# A minibinder against the Weissella universal stress protein

The target was a universal stress protein from Weissella.

Target sequence: MYKHILVPVDGSDISKHIFDQAVEIGQYLNIDKMTLLYVYEEHVISTPDHGVIYDVNRRDLSMESAKKKLEELKATTKADFTIETVVVEGDPRSLIGEKYPEDEGVDLIVMGATGKGNLERLLLGSVAQHVAKHAEVDTFLVR

Starting binder: MKKKKKFKLIEIEPKEIEIKGKDGKAIPVYLIKIKNPDNEFVFRVLEKNIEKGKKLLKKMVVEN

This is the structural model for those sequences.
Amino acid sequence: MYKHILVPVDGSDISKHIFDQAVEIGQYLNIDKMTLLYVYEEHVISTPDHGVIYDVNRRDLSMESAKKKLEELKATTKADFTIETVVVEGDPRSLIGEKYPEDEGVDLIVMGATGKGNLERLLLGSVAQHVAKHAEVDTFLVR
Amino acid sequence: MKKKKKFKLIEIEPKEIEIKGKDGKAIPVYLIKIKNPDNEFVFRVLEKNIEKGKKLLKKMVVEN
């Protein structure tokens, strides 16, 4: 039976909805663990001098802020299973769809079908499209 | 504790697709739409896991 649910969130307004649906599913399944995952996507800044500048100080503050938001989200609910919060840096498509589930033994992904700030119900975000095409883990797409 | 909103299976024709696995081999996957008047889910389940997926769906769907 399913034991470890991965819940990727992007900090958008629908993160609470997705999380609540995931908790309900996890209770139906009597899972062992749920992981709230925020992937801090690397951002590059192109400059006229042809350099790509990576602002490590801004990144560190943003990851710390993301962790606090995940803890706040976790605090809005009560579950019979372990909920952990995880912030990682990288490409959300490959991390969510492939690497994190393989490395950590995720057997179910519950995620939003739309991307950050997008309210269009019929449009898949780029992460959801990648997961749908490539993930070797069962997935629940929430709209 | 008894107020959980359950989904109804309104559109029951699962679609089978194939994805490409890490070794390049085709992996059969089912797409199962579940909805109520307010919400819609798509459950994407690998063929090898279909029995497990059916058990999840039975717990979520209100009827029969």

All structures and outcomes here were predicted by computation, with no measured affinities behind them.

## The N-terminal loop and strand 3

In trial 1, K3F was predicted to stabilize the complex. The binder's Lys3, in the N-terminal loop, had no lasting partner, whereas Phe3 lay against target Glu24, Ile25 and Tyr28. The ring probably helped by covering nonpolar surface on this helix. The variant became the best design so far.

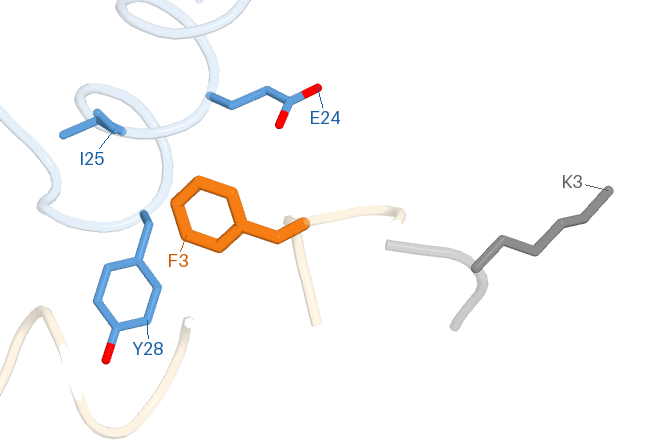
K3F beside target Glu24, Ile25 and Tyr28 (blue), with the old side chain (gray) overlaid on the pose of the new (orange). These views use one predicted model apiece and draw its polar contacts as dashes; the text counts only contacts that most of the models share.

R44V, in trial 2, was predicted to destabilize the complex greatly. From binder strand 3, Arg44 had hydrogen-bonded to the backbone of target Val131, Ala132, Ala135 and Val137. Valine kept only the main-chain pairing with target Thr139, and the binder shifted, suggesting that arginine's long, hydrogen-donating side chain was an anchor.

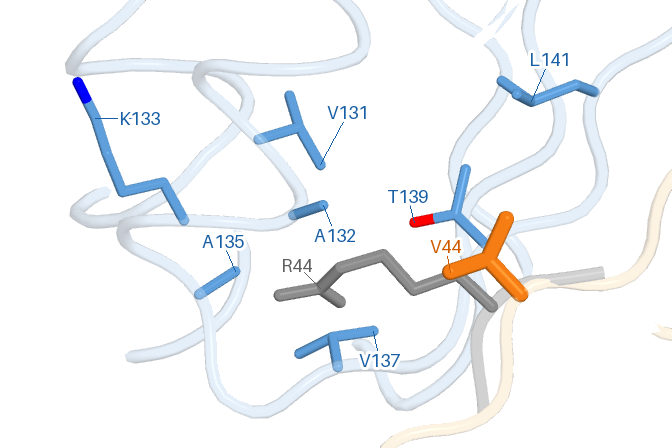
R44V among target Val131, Ala132, Ala135, Val137 and Thr139.

Trial 3, I19R+K33S+F41W+G53L, was strongly destabilizing in the prediction. Binder Arg19 lost isoleucine's contacts with target His134 and Glu136. In a shifted pose, binder Trp41 reached target Glu24 and Ile25, which the binder's Phe3 relinquished. The rings may have competed for one patch, although no change was isolated.

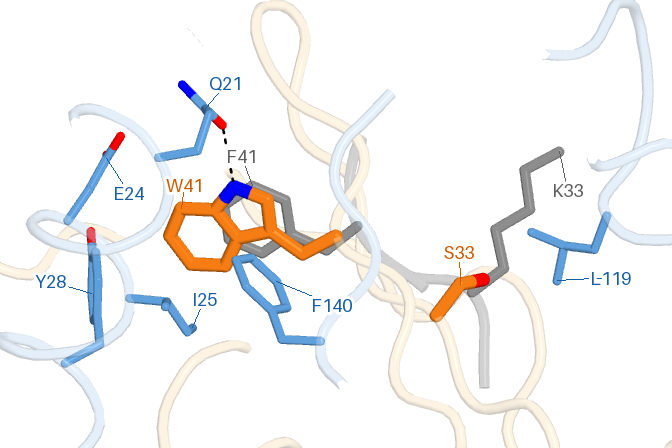
F41W and K33S near target Gln21, Glu24, Ile25 and Leu119, with the old binder overlaid on the new pose.

A large destabilization was also predicted for F3K+I17E+L46F+K59A in trial 4. Binder Lys3 gave up the target helix and Glu17 left target Lys133, while binder positions 46 and 59 kept their partners. Lost nonpolar packing was a plausible cause, but the other changes could have contributed.

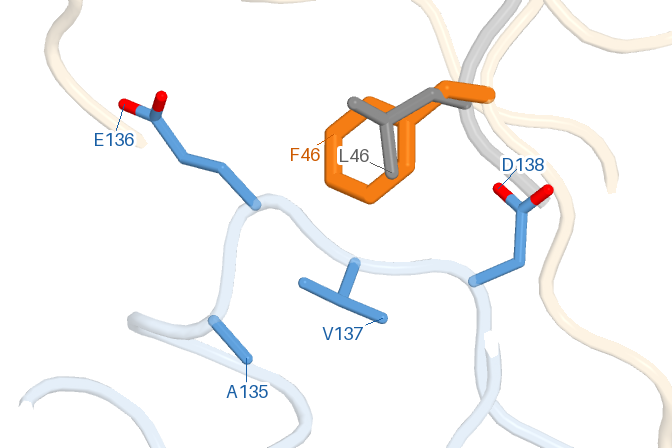
L46F beside target Glu136, Val137 and Asp138.

With V42I, trial 5 left predicted stability about the same. Both residues paired with target Leu141 through the backbone, and both are β-branched and suit a strand. The change was not kept.

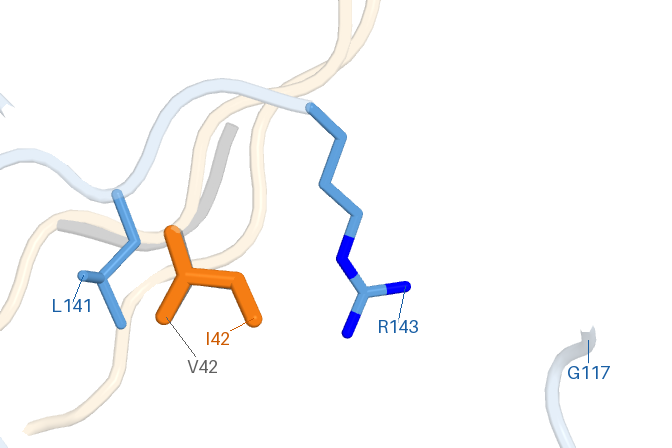
V42I near target Gly117, Leu141 and Arg143.

Trial 6, P28L+N39D+F41A+K59G, was predicted to stabilize the complex. On strand 3, Ala41 retained target Phe140 but gave up phenylalanine's contacts with Gln21 and Val142, and binder Asp39 preserved the hydrogen bond to target His17. In the binder helix, Gly59 exchanged packing against target Tyr28 for a backbone hydrogen bond. Binder Lys55 and Lys4 gained backbone bonds to target Tyr28 and Glu24 respectively, while binder position 28 stayed out of steady contact. Smaller side chains may have allowed a closer fit, though the credit could not be divided. All four changes were carried forward.

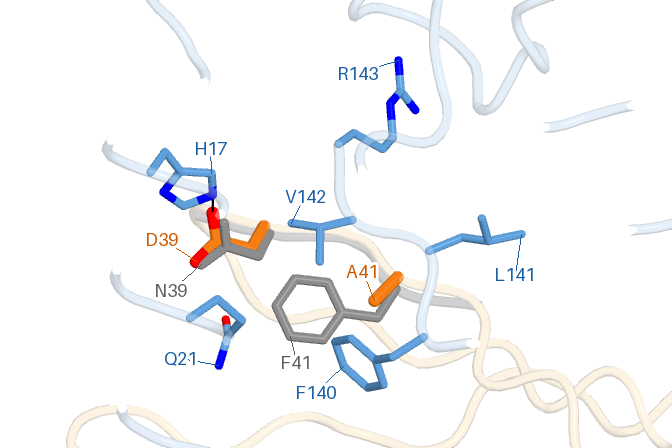
F41A and N39D with target His17, Gln21, Phe140 and Val142.

## The binder's sheet, helix and loops

Against this new best design so far, I17E+I27V+R44S+L56M in trial 7 was predicted to destabilize the complex severely. No reliable pose emerged. Binder Ile17 had touched target Lys133, and binder Leu56 had met target Ile25, Tyr28 and Leu29. Given trial 2, a likely contributor was serine's inability to span the distance that Arg44 had bridged.

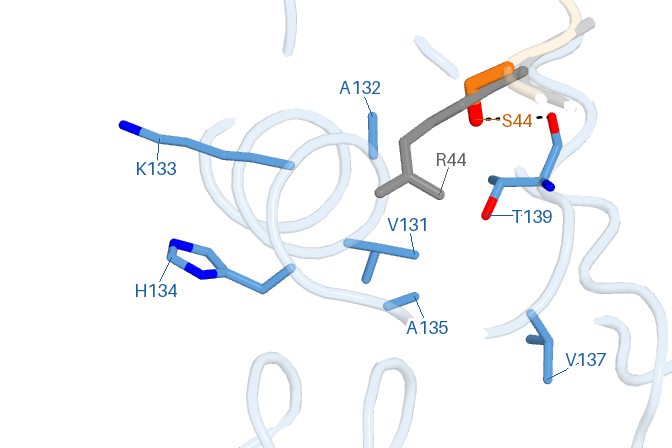
R44S with target Val131, Ala132, Ala135 and Val137.

F7Y+D39S+E40D+M60R brought a large predicted destabilization in trial 8, and the binder's placement was uncertain. Its Glu40 had formed a salt bridge with target Arg143, and its Met60 had rested on target Ile25 and Phe140. Shortening the acid or putting a charge on that nonpolar surface could each have been costly.

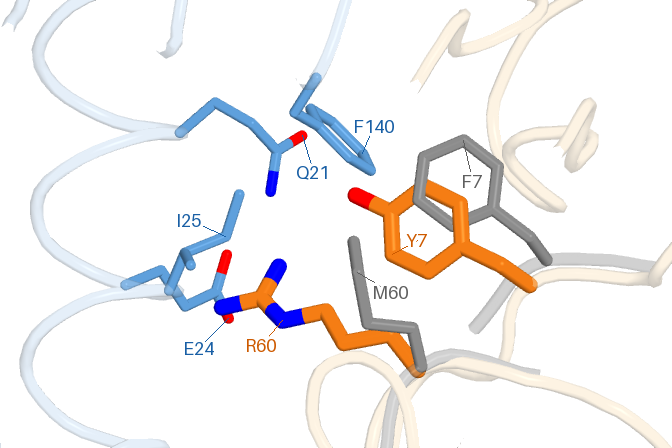
M60R and F7Y, superimposed on the earlier pose, near target Gln21, Ile25 and Phe140.

Predicted stability hardly moved with K55E in trial 9, and lysine was retained. This helix position still touched target Met1 and bonded through its backbone to target Tyr28, so the sign of its charge seemed unimportant.

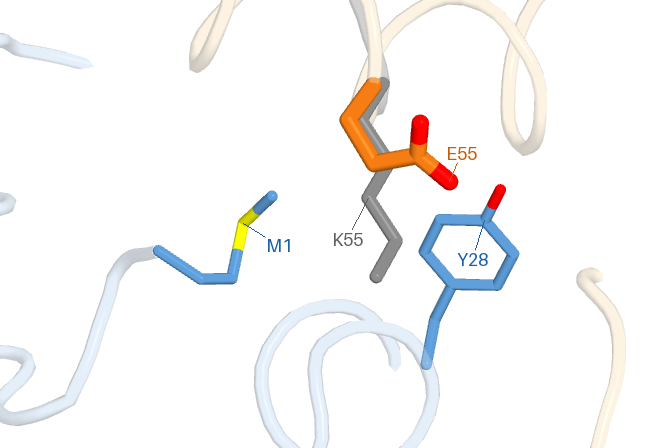
K55E beside target Met1 and Tyr28.

Trial 10 repeated V42I on the newer design, again with a neutral prediction. The backbone bond to target Leu141 persisted and the extra methyl group found no steady partner. Valine stayed.

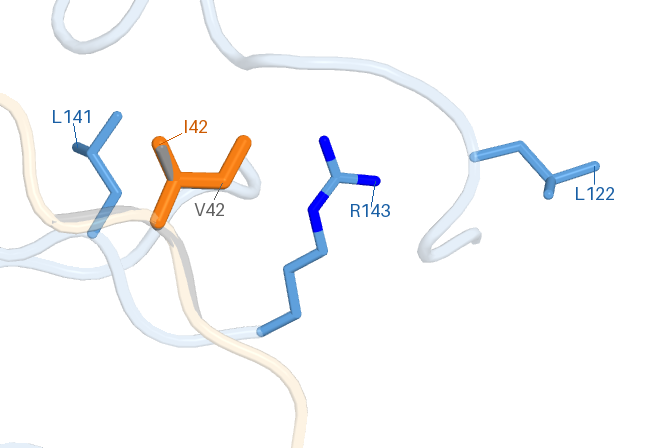
V42I near target Leu122, Leu141 and Arg143.

D23R, in trial 11, was predicted neither to stabilize nor to destabilize the complex appreciably, and was dropped. Neither side chain engaged the target from this binder loop, which probably explained the tolerance.

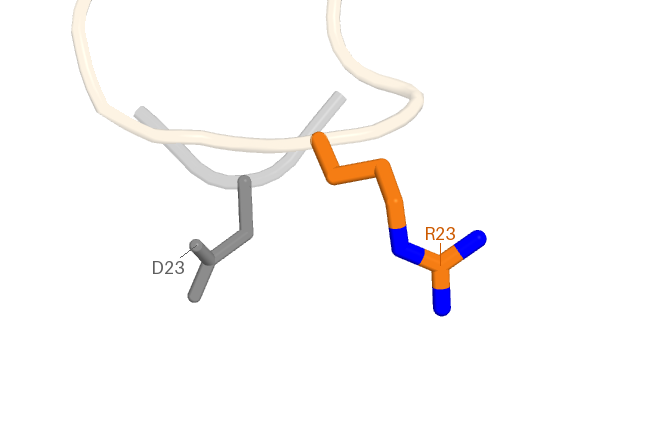
D23R, with no target residue close enough to be drawn.

In trial 12, M1L+N49F+L56F+K58F was predicted to be strongly destabilizing, and gave no dependable pose. Phenylalanine could not reproduce the side-chain hydrogen bond from binder Asn49 to target Asp138, and a ring replacing binder Leu56 may have crowded the target helix. These effects were not separated.

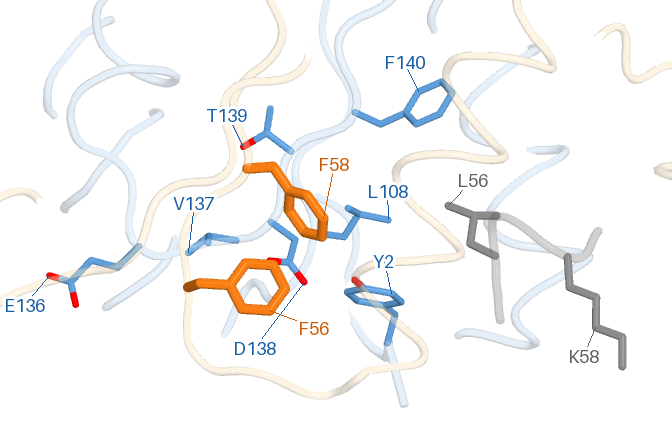
L56F and K58F, superimposed on the earlier pose, with target Tyr2, Asp138 and Phe140.

Trial 13, A41F+K52L+G53Y+L56I, was likewise predicted to destabilize the complex greatly. Binder Phe41 reached target Gln21, Ile25 and Val142, while binder Tyr53 hydrogen-bonded to target Tyr2 and lay against Asp138 and Phe140. However, the binder's Lys4, Ile34 and Asp39 lost their respective contacts with target Glu24, Phe140 and His17. Added bulk may have made local contacts at the expense of the overall fit.

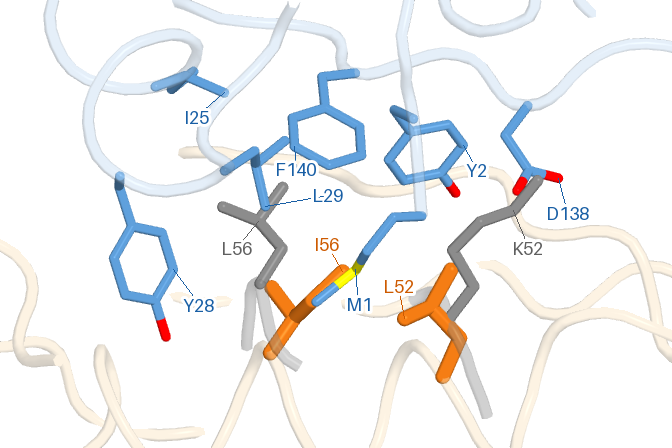
L56I and K52L among target Met1, Tyr2, Tyr28 and Leu29.

D39F was predicted to destabilize the complex in trial 14. On strand 3, Asp39 had hydrogen-bonded to target His17; phenylalanine instead leaned on His17 and Val142. Binder Met60 also lost target Ile25. The new packing apparently did not repay the lost interactions.

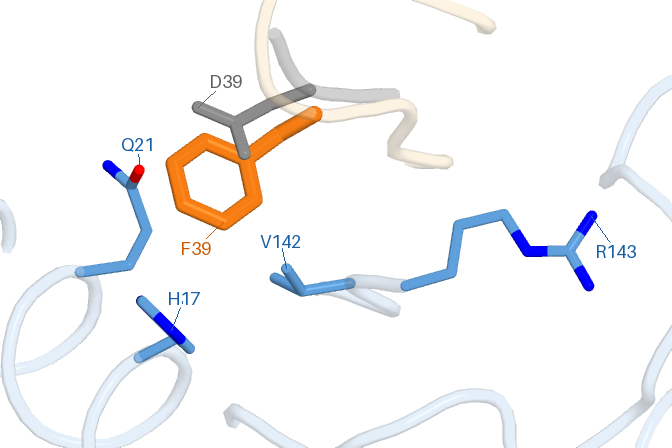
D39F beside target His17 and Val142.

For K55L, in trial 15, the predicted destabilization was large. Leucine settled against target Leu29, abandoning Met1 and the backbone bond to Tyr28. The binder moved, and its Arg44 lost the bond to target Val131. Since glutamate had been tolerated here, a nonpolar side chain may have drawn the helix into a poorer position.

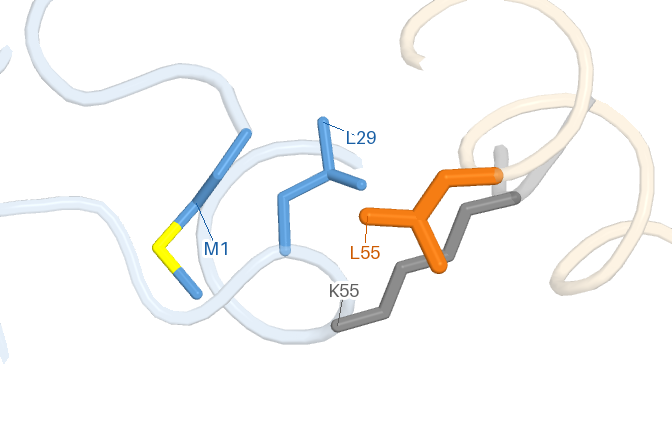
K55L with target Met1 and Leu29.

## Around the target's Lys133 to Asp138 segment

On its own in trial 16, L46F was predicted to destabilize the complex sharply. Binder Leu46 had fitted against target Glu136 and Val137, with a backbone bond to Asp138. The variant could not be placed reliably. The ring may have suited this loop poorly, but it had kept these contacts in trial 4, so contacts alone did not explain the result.

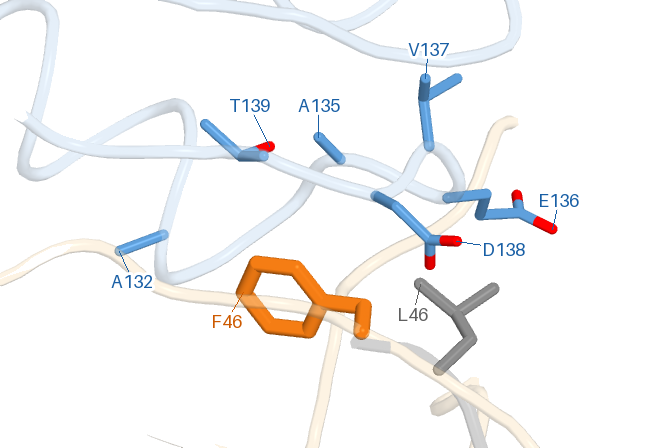
L46F, superimposed on the earlier pose, beside target Glu136, Val137 and Asp138.

Trial 17 combined M1Q+R44V+N49Y+K55I, with severe predicted destabilization and no trustworthy pose. It removed the binder's Arg44 anchor, replaced the asparagine that bonded to target Asp138, and again made position 55 nonpolar. R44V had been very damaging alone and might have sufficed.

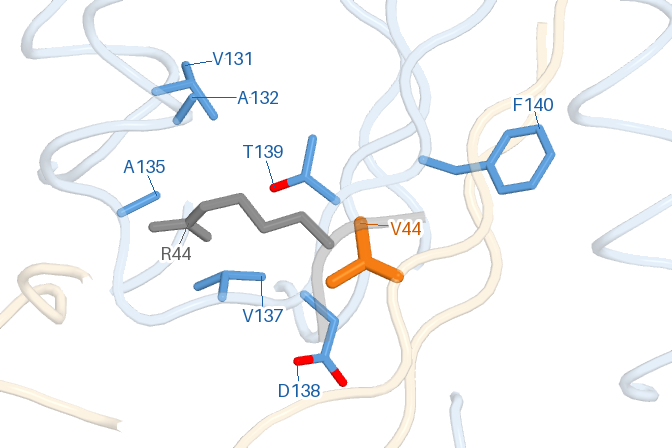
R44V, superimposed on the earlier pose, among target Val131, Ala132, Ala135 and Val137.

E40K+A41P+V42I+L46Y, in trial 18, was predicted to destabilize the complex heavily, leaving the pose unresolved. In the earlier arrangement, binder Lys40 would have faced the like charge of target Arg143. Proline could also have distorted strand 3, and position 46 again carried a ring. Only V42I had appeared harmless alone.

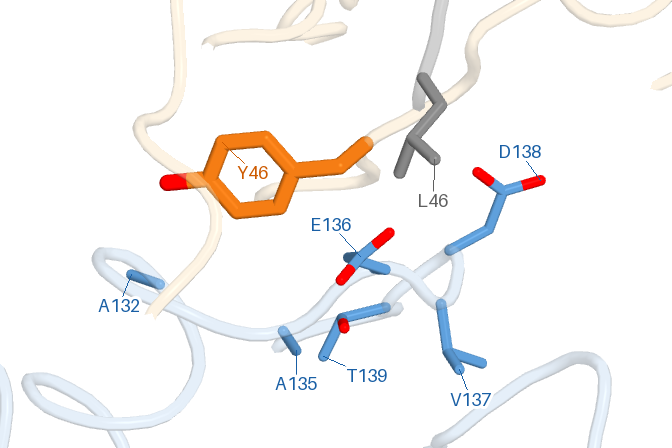
L46Y, superimposed on the earlier pose, beside target Glu136, Val137 and Asp138.

In trial 19, E18W left predicted stability essentially unchanged and was not adopted. From binder strand 1, both side chains merely grazed target Lys133 and His134, so the indole probably buried little surface.

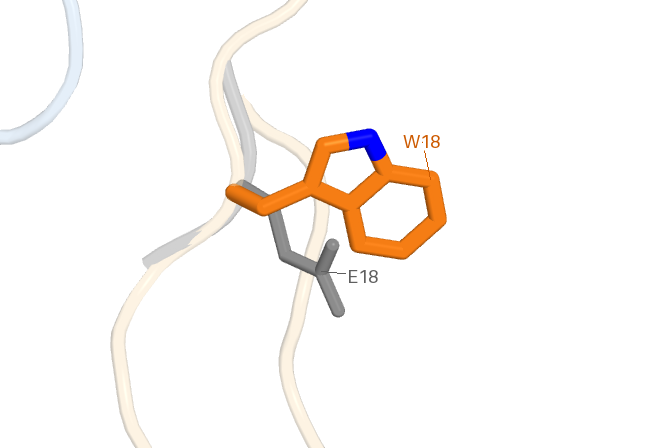
E18W, with no target residue near enough to be shown.

## The interface as a whole

The best design overall came from trial 6 and carried K3F+P28L+N39D+F41A+K59G. Together these changes were predicted to stabilize the complex greatly relative to the start, and the interface was modelled with confidence.

Final binder: MKFKKKFKLIEIEPKEIEIKGKDGKAILVYLIKIKNPDDEAVFRVLEKNIEKGKKLLKGMVVEN

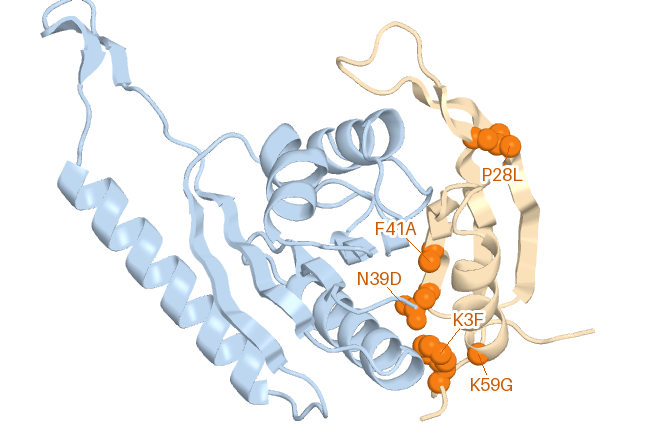
The final complex, with the target pale blue, the binder pale orange and side chains that differ from the start as orange spheres.

The predictions favored a binder strand paired with target Thr139, Leu141 and Arg143. Along it, they favored arginine at 44 to bond with the target backbone, leucine rather than a ring at 46, and a hydrogen-bonding residue at 39 for target His17. Glutamate at 40, opposite target Arg143, and small residues at 41 and 59 had support only from combined changes.

Beside the strand, the favored binder covered the target's Ile25 and Tyr28 patch with its Phe3, accompanied by Leu56 and Met60, and kept a charged residue of either sign at 55. Its Asn49 bonded to target Asp138, although that position was never tested alone. The predictions disfavored shortening Arg44, making position 55 nonpolar, and combinations that added bulk at 41 and 53, while the changes tried at 18, 23 and 42 offered no clear gain.